The target is a VRR-NUC domain-containing protein: MREAVVENKLRNATKQRGGIALKFTSPGLAGVPDRLIILPGEKYAFVEVKRPGGKTRPIQKIRHQQLRNLGCKVYILDHPDNITDILNEIQAV

The starting antibody Fv, numbered sequentially along each chain, is: VH: EVQLVQSGAEVKKPGESLKISCKGSGYGTTLSKVGWVRQMPGKGLEWMGLIDRSESKTEYSPSFQGQVTISADKSITTAYLQWSSLKASDTAMYYCARRSLTIQRVFASWGQGTLVTVSS VL: DIVMTQTPLSSPVTLGQPASISCRSSQSLLDSSGADYLSWLQQRPGQPPRLLIYEAAWRASGVPDRFSGSGAGTDFTLKISRVEAEDVGVYYCMQSDNGRYTFGGGTKVEIK

Modelled complex:
């Protein structure tokens, strides 16, 4: 299963909850997560999308820790079966 | 943060059945991958096995295969550890743990434990 | 199965002094992607285990920086730079494989 399939499933599931899965980039700062998920009620988190078996790279781990130190949530989505759990956790905040 | 809440302590006799539970405490929480760990009195941690929703399967450590049953409810909000016939050697603390959604291949959320005492 | 061997079994430490715990695996924990899937757990008296270190060297959220992990392949170390009273407990290394996990025998850290 390719990363793009996992990413499309995330985007569709986010939309079904009334949210948006923005592509997130930061020119000049490597390793930022792939997506910023925003759900109704100002519920948001970052999501790093991986193909099944894909791994977080060291620069990504540094960036994720940076964001977490600022109080943000950063999830790793490496299988579409985890989408529901991630979106439920974002909404429950 | 997902917190895991386990069912209360149990006092049983040899030969009795038992089913203990592990449930996510957060609103709307599902438990996609849950592992179980045994800790006998004064001893270390022992991996028992896990249930994995994404692969629709349950895997057991060899020393626990056939000794216990790991299961979950249909909504996957509660995981269970079950014995059909308890032995005195099953006296232990039992922990559940949920696979992290933020760190790959680790269990970062742990239940408080369920003490099971099996004695005549 | 991968056997995890911890030393020492007990580590009495003067408050404020360092502690060092060793873990050795029977085979390399380096997977094909270059990661070492070795975790360190802390179990305080009467409490469930708590994740301290993942992938040999990365601190989990909320873990103080006096805890550090190092090592690769088969040999791993957990260090506490200055032991505090709250650090009393048993420390376990744990290797992870797809669905199969094994623990070291544990190292008890206590204040002498």
């Amino acid at each position: 299963m390719r990363e793009a399939v996992v990413e499309n499933k995330l985007r569709n599931a986010t939309k079904q909850r009334g949210g948006i899965a923005l592509k997130f980039t930061s020119p000049g700062l490597a390793g930022v997560p792939d997506r910023l998920i925003i759900l109704p009620g100002e519920k948001y988190a970052f999501v790093e999308v991986k193909r099944p078996g894909g791994k977080t790279r060291p620069i990504q781990k540094i960036r994720h820790q940076q964001l977490r130190n600022l109080g943000c949530k950063v999830y790793i989505l490496d299988h579409p079966d985890n989408i529901t759990d991630i979106l439920n956790e974002i909404q429950a905040v | 943060e997902v917190q895991l809440v386990q069912s209360g302590a149990e006092v049983k006799k040899p030969g009795e059945s038992l089913k203990i539970s592990c449930k996510g405490s957060g609103y709307g929480t599902t438990l996609s991958k849950v592992g179980w760990v045994r800790q006998m009195p004064g001893k270390g941690l022992e991996w028992m096995g896990l249930i994995d929703r994404s692969e629709s399967k349950t895997e057991y450590s060899p020393s626990f295969q056939g000794q216990v049953t790991i299961s979950a409810d249909k909504s996957i909000t509660t995981a269970y550890l079950q014995w059909s016939s308890l032995k005195a050697s099953d006296t232990a603390m039992y922990y559940c743990a949920r696979r992290s959604l933020t760190i790959q291949r680790v269990f970062a959320s742990w239940g408080q434990g369920t003490l099971v005492t099996v004695s005549s | 199965d991968i056997v995890m061997t911890q030393t020492p079994l007990s580590s009495p430490v003067t408050l404020g002094q360092p502690a060092s715990i060793s873990c050795r695996s029977s085979q390399s924990l380096l997977d094909s992607s270059g990661a070492d899937y070795l975790s360190w757990l802390q179990q305080r008296p009467g409490q469930p285990p708590r994740l301290l270190i993942y992938e040999a060297a990365w601190r989990a959220s909320g873990v103080p920086d006096r805890f550090s992990g190092s090592g690769a392949g088969t040999d791993f170390t957990l260090k506490i730079s200055r032991v505090e009273a709250e650090d009393v407990g048993v420390y376990y290394c744990m290797q992870s494989d797809n669905g199969r996990y094994t623990f070291g025998g544990g190292t008890k850290v206590e204040i002498k």

All structures and outcomes here are computed rather than measured, with each effect judged by comparing predicted interfaces.

The first variant swaps heavy-chain Ser54 to Ala in CDR-H2, with no predicted change. Both side chains rest against target Asp81, so the hydroxyl appears dispensable in this pose. The starting design remains the incumbent, the best design so far and the basis for the next variant.

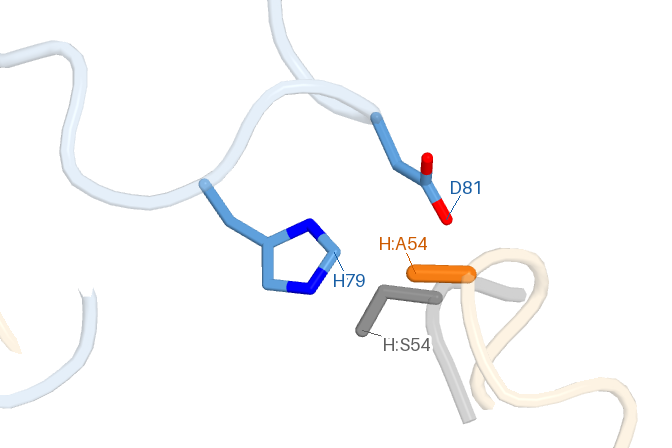
Heavy-chain Ser54 to Ala beside target His79 and Asp81, with the old side chain gray, the new one orange and the target's residues blue. In every panel, a dashed line is a polar contact in that particular model; the discussion ignores those that don't recur across predictions.

Light-chain Leu30 to Val, in CDR-L1, is predicted to be neutral. Neither residue keeps a steady hold on the target, which may explain why a shorter hydrophobic side chain is tolerated.

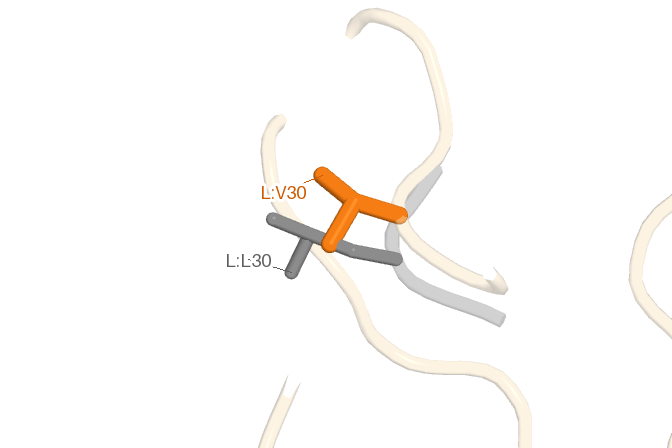
Light-chain Leu30 to Val, with no target residue near enough to draw.

Swapping light-chain Ser33 to Trp, also in CDR-L1, is expected to hurt. Serine hydrogen-bonds to target Lys55, whereas tryptophan only leans against it, and heavy-chain Ser32 loses its hydrogen bond to target Asp85. A bulky ring seems a poor substitute for a small polar group here.

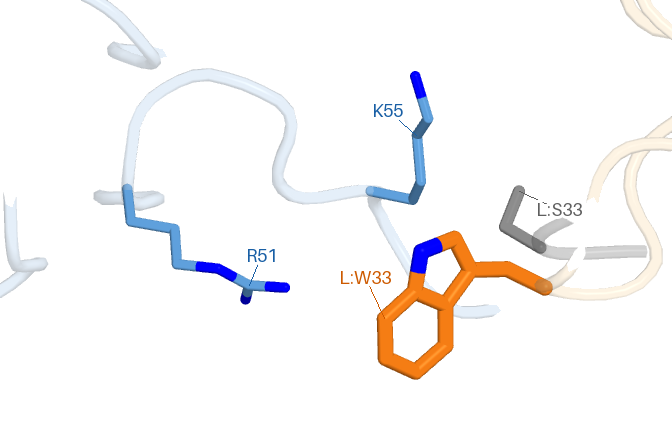
Light-chain Ser33 to Trp near target Arg51 and Lys55.

Heavy-chain Arg53 to Lys, in CDR-H2, leaves the prediction about level. Arginine donates a hydrogen bond to the backbone of target Asp81, while lysine finds no lasting partner. That bond apparently contributes little.

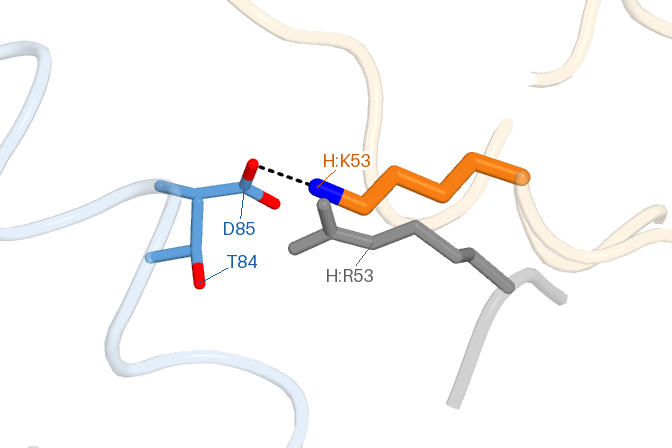
Heavy-chain Arg53 to Lys near target Thr84 and Asp85, with the old binder overlaid on the new pose.

In CDR-H3, heavy-chain Gln104 to Glu brings a predicted gain and becomes the incumbent. Glutamine hydrogen-bonds to target Thr56 and Asp78 and to the backbone of Gly54 and Thr56, and it touches Ile76. Glutamate keeps a hydrogen bond to Thr56 and forms a salt bridge with target Lys61. The charge pair plausibly outweighs the lost neutral bonds, although the pose also shifts and rearranges the CDR-H1 contacts.

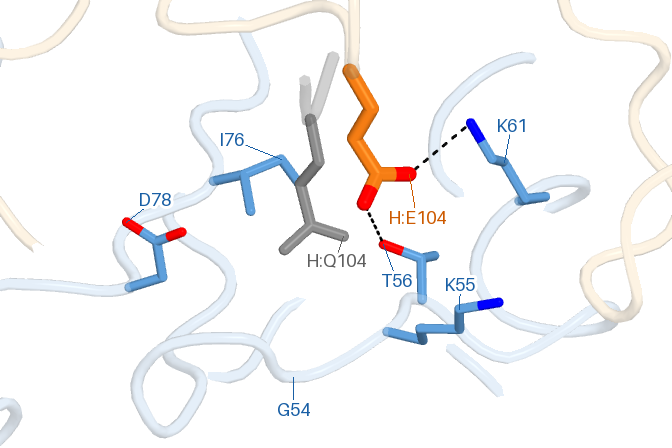
Heavy-chain Gln104 to Glu among target Gly54, Thr56, Lys61, Ile76 and Asp78.

On this background, light-chain Ser33 to Asp makes no appreciable predicted difference and is not kept. Serine now lies against target Lys61, and aspartate does the same without forming a salt bridge. Neighboring opposite charges do not necessarily pair.

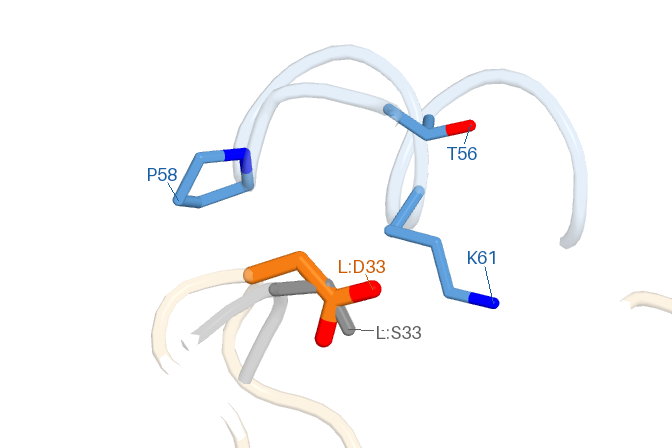
Light-chain Ser33 to Asp near target Thr56, Pro58 and Lys61.

Heavy-chain Thr102 to Ser, in CDR-H3, is expected to help and is carried forward. Both residues hydrogen-bond through their backbone to target Arg68 and sit against Tyr75, but serine gives up threonine's packing with Val74. Removing a methyl group may let the loop settle more easily against this target strand, though the contacts offer no clear explanation.

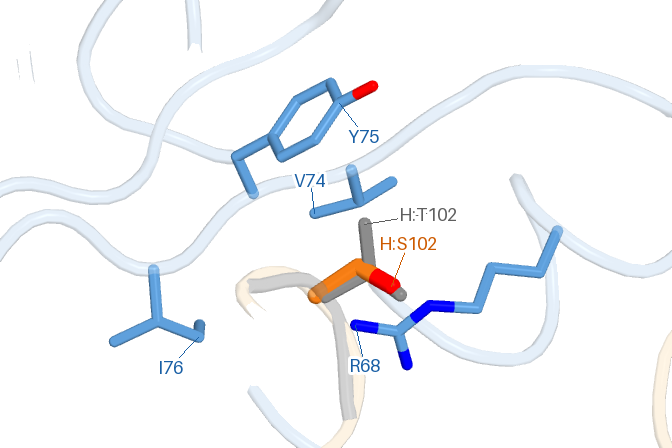
Heavy-chain Thr102 to Ser beside target Arg68, Val74, Tyr75 and Ile76.

Heavy-chain Arg98 to His, at the base of CDR-H3, gives a large predicted loss. Arginine forms salt bridges with Asp85 and Glu89 on a target helix. Histidine, shorter and mostly uncharged, engages neither, suggesting that this acidic patch calls for reach and positive charge.

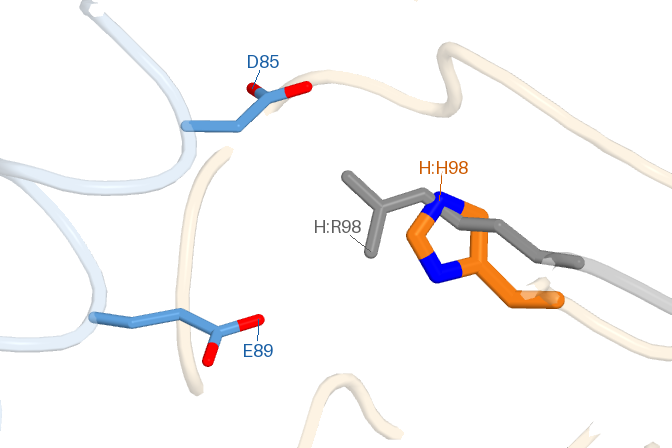
Heavy-chain Arg98 to His opposite target Asp85 and Glu89.

The framework swap of light-chain Tyr54 to Leu is expected to hurt badly. Tyrosine hydrogen-bonds to Gln65 on another target helix, while leucine has no polar tip and makes no steady contact. New contacts elsewhere do not appear to compensate.

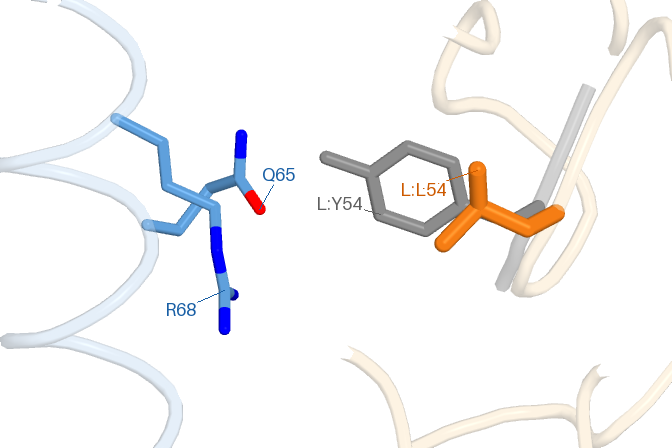
Light-chain Tyr54 to Leu near target Gln65 and Arg68.

The next variant pairs heavy-chain Lys33 to His in CDR-H1 with heavy-chain Ser54 to Tyr, for a predicted loss. Histidine drops lysine's salt bridge to target Asp78. Tyrosine keeps serine's contact with target His79, reaches Asp81 and hydrogen-bonds to Asn82, which loses its bond to heavy-chain Ser32. The missing charge pair could be responsible, but neither swap is tested alone.

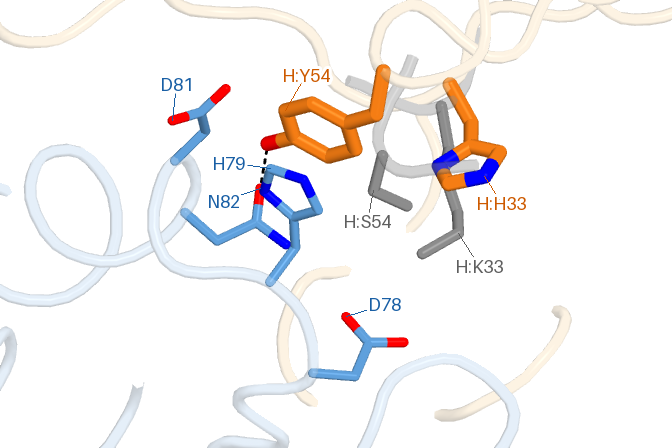
Heavy-chain Ser54 to Tyr and Lys33 to His around target Asp78, His79, Asp81 and Asn82.

Together, heavy-chain Arg53 to Thr and light-chain Ser33 to Asp are expected to help, and both enter the incumbent. Heavy-chain position 53 has no steady target contact before or after. Light-chain Asp33 settles against target Lys61, where serine only grazes Thr56, Pro58 and Lys61.

Elsewhere, heavy-chain Ser54 gains a hydrogen bond to target Asp81, and the backbone of heavy-chain Tyr27 gains one to target Asn88. The salt bridges from heavy-chain Lys33 to target Asp78 and from heavy-chain Arg98 to target Glu89 disappear. Since the aspartate alone is neutral on an earlier background and the threonine is never isolated, the credit belongs to the pair.

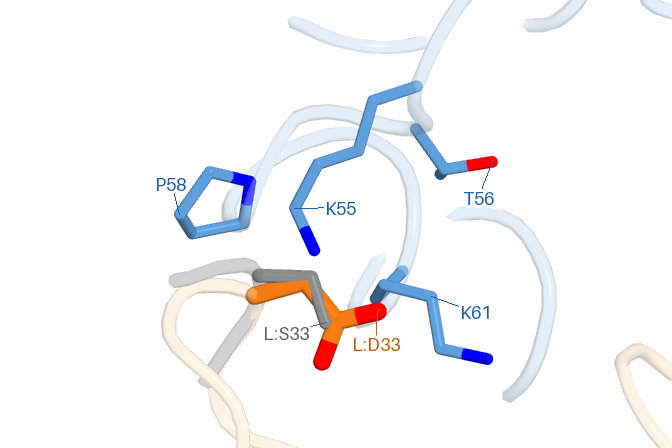
Light-chain Ser33 to Asp among target Lys55, Thr56, Pro58 and Lys61.

For heavy-chain Tyr27 to Leu, in CDR-H1, the prediction is essentially unchanged, so tyrosine stays. A backbone hydrogen bond to target Asn88 gives way to packing against Asn88, Glu89 and Ala92, while neighboring heavy-chain threonines rearrange around target Asp85. The exchange looks roughly even.

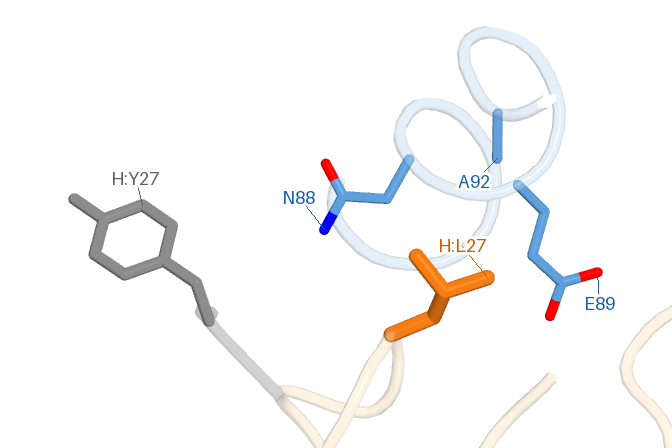
Heavy-chain Tyr27 to Leu near target Asn88, Glu89 and Ala92, with the old binder overlaid on the new pose.

Light-chain Tyr37 to Asp, in CDR-L1, carries a large predicted loss. Tyrosine hydrogen-bonds to target Lys61, and aspartate, despite its complementary charge, is probably too short to reach it. Light-chain Asp33 now forms a salt bridge with that lysine, but the positive heavy-chain Arg105 also comes close to it and may repel it.

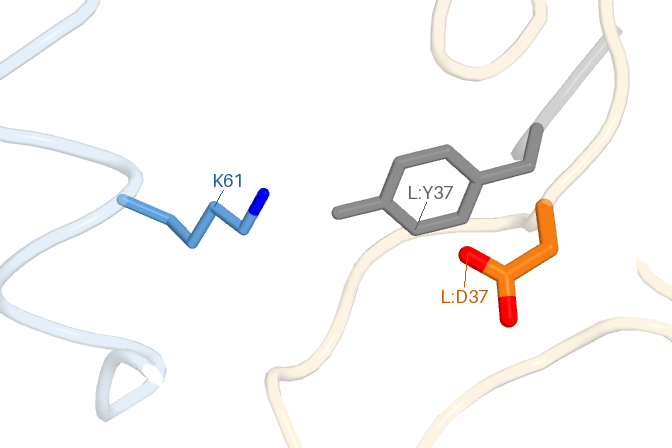
Light-chain Tyr37 to Asp beside target Lys61.

Changing light-chain Tyr54 to Arg is expected to hurt severely. Arginine preserves a hydrogen bond to target Gln65, but loses the ring's packing there and puts a positive charge near target Arg68. Taken with the leucine variant, this suggests that the site prefers an uncharged side chain able both to pack and to hydrogen-bond.

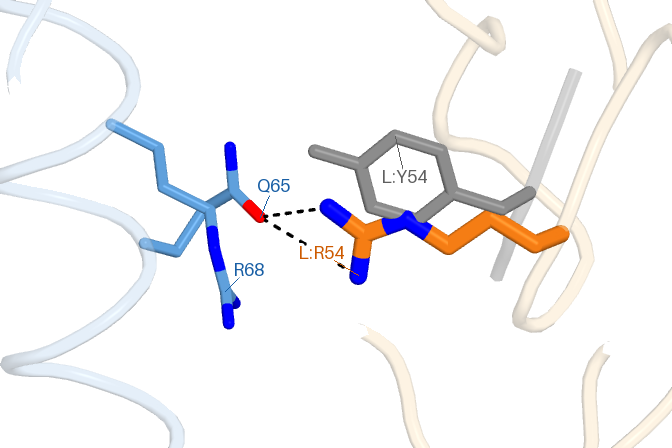
Light-chain Tyr54 to Arg near target Gln65 and Arg68.

Combining heavy-chain Ser54 to Phe with heavy-chain Glu104 to Asp produces a large predicted loss. Phenylalanine covers target His79, Asp81 and Asn82 but cannot make serine's hydrogen bond to Asp81. Aspartate, one methylene shorter than glutamate, loses both the hydrogen bond to target Thr56 and the salt bridge to Lys61, which it now scarcely brushes. Lost reach is a plausible cause, though the two swaps cannot be separated.

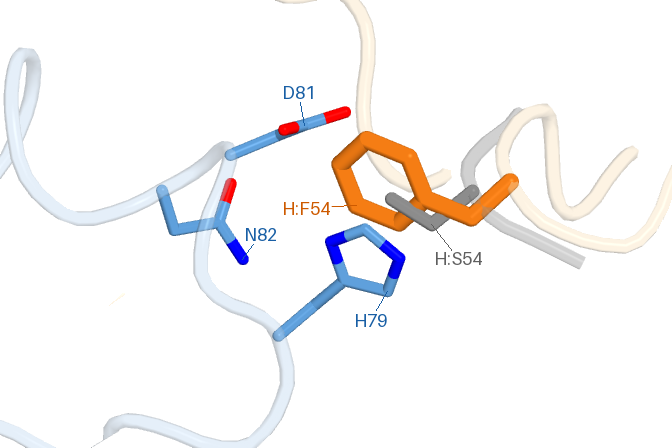
Heavy-chain Ser54 to Phe beside target His79, Asp81 and Asn82.

A variant with heavy-chain Ser54 to Thr and heavy-chain Arg98 to Ala is expected to hurt. Threonine stays against target His79 but lacks the hydrogen bond to Asp81. Alanine removes the salt bridge to target Asp85, which also loses a hydrogen bond from heavy-chain Thr30. The result fits the importance of arginine suggested by the histidine variant, although either swap may contribute.

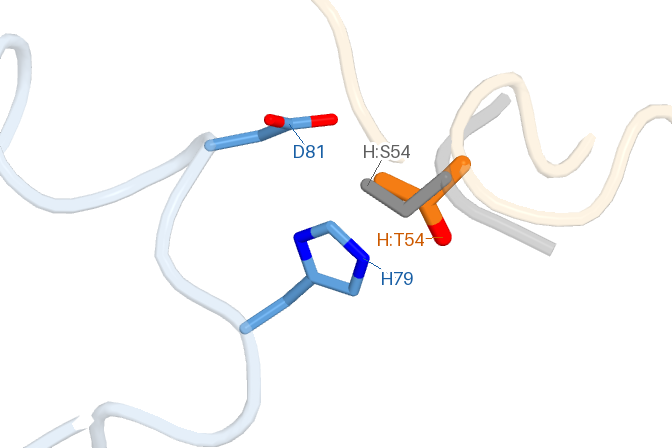
Heavy-chain Ser54 to Thr near target His79 and Asp81.

With light-chain Asp33 to Gln, the predicted loss is large. The side chain moves from target Lys61 to Pro58, and the contacts lost elsewhere include the salt bridge between light-chain Asp31 and target Lys55. As tryptophan also does poorly here, a short side chain may best preserve the loop's fit against these lysines.

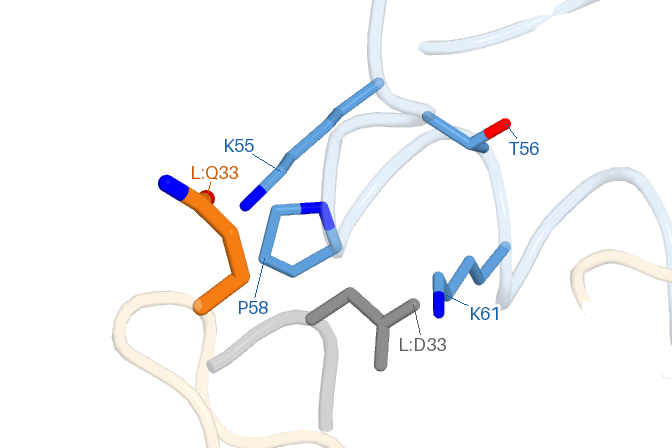
Light-chain Asp33 to Gln among target Lys55, Thr56, Pro58 and Lys61.

Heavy-chain Glu104 to Ile is expected to hurt greatly. Isoleucine makes a hydrophobic contact with target Ile76 but forfeits the hydrogen bond to Thr56 and the salt bridge to Lys61. Of the residues tried here, only glutamate combines length with negative charge, which probably explains its advantage.

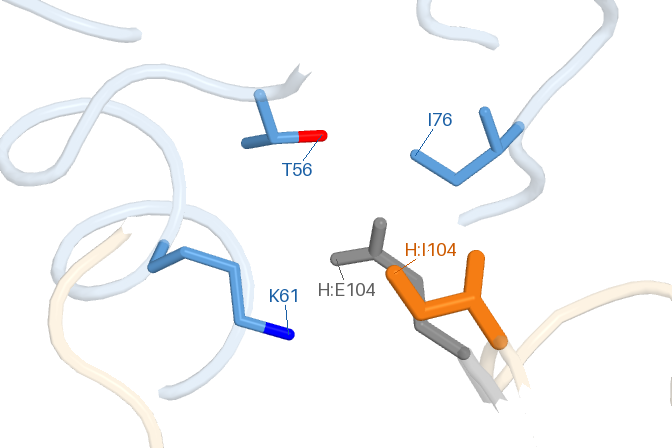
Heavy-chain Glu104 to Ile near target Thr56, Lys61 and Ile76.

The best design overall carries heavy-chain Arg53 to Thr, Thr102 to Ser and Gln104 to Glu, together with light-chain Ser33 to Asp. It shows a large predicted gain over the start, and its interface is modelled with confidence.

Its sequence is: VH: EVQLVQSGAEVKKPGESLKISCKGSGYGTTLSKVGWVRQMPGKGLEWMGLIDTSESKTEYSPSFQGQVTISADKSITTAYLQWSSLKASDTAMYYCARRSLSIERVFASWGQGTLVTVSS VL: DIVMTQTPLSSPVTLGQPASISCRSSQSLLDSDGADYLSWLQQRPGQPPRLLIYEAAWRASGVPDRFSGSGAGTDFTLKISRVEAEDVGVYYCMQSDNGRYTFGGGTKVEIK

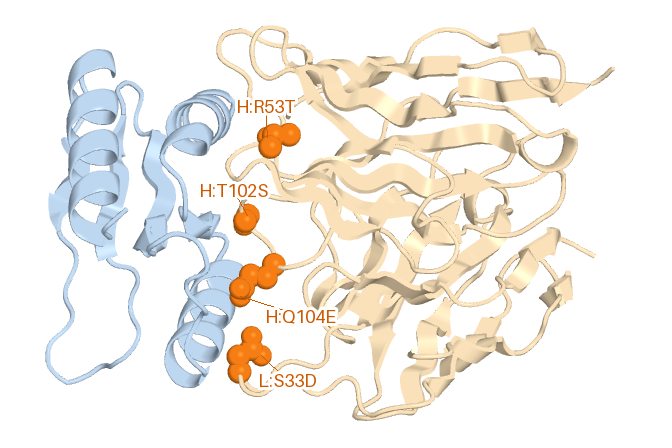
The whole final complex, with the target pale blue, the binder pale orange and the side chains that differ from the start as orange spheres.

The predictions favor a binder that meets the target's charged patches with side chains of suitable charge and length. Around target Lys61, they favor glutamate at heavy-chain 104, tyrosine at light-chain 37 and a short polar residue such as aspartate at light-chain 33. At target Asp85 they favor the long, positive heavy-chain Arg98, and at target Gln65 the neutral, hydrogen-bonding ring of light-chain Tyr54.

Along the target strand from Val74 to Ile76, serine is preferred to threonine at heavy-chain 102. Next to it, heavy-chain Leu101 lies against target Tyr75 and Ile86 and pairs its backbone with Ile76, while light-chain Asp31 and Glu55 form salt bridges with target Lys55 and Lys61, respectively. These three binder residues are never swapped, so their value is inferred from the modelled structure alone. Heavy-chain 27 and 53 and light-chain 30 tolerate the swaps tried. Heavy-chain 54 accepts alanine in the starting pose, and larger residues there appear only in losing pairs.

The predictions weigh against shortening the side chains that reach target Lys61 and Asp85, lengthening the one at light-chain 33, placing positive charge beside target Arg68, and trading the salt bridge at heavy-chain 104 for hydrophobic contact.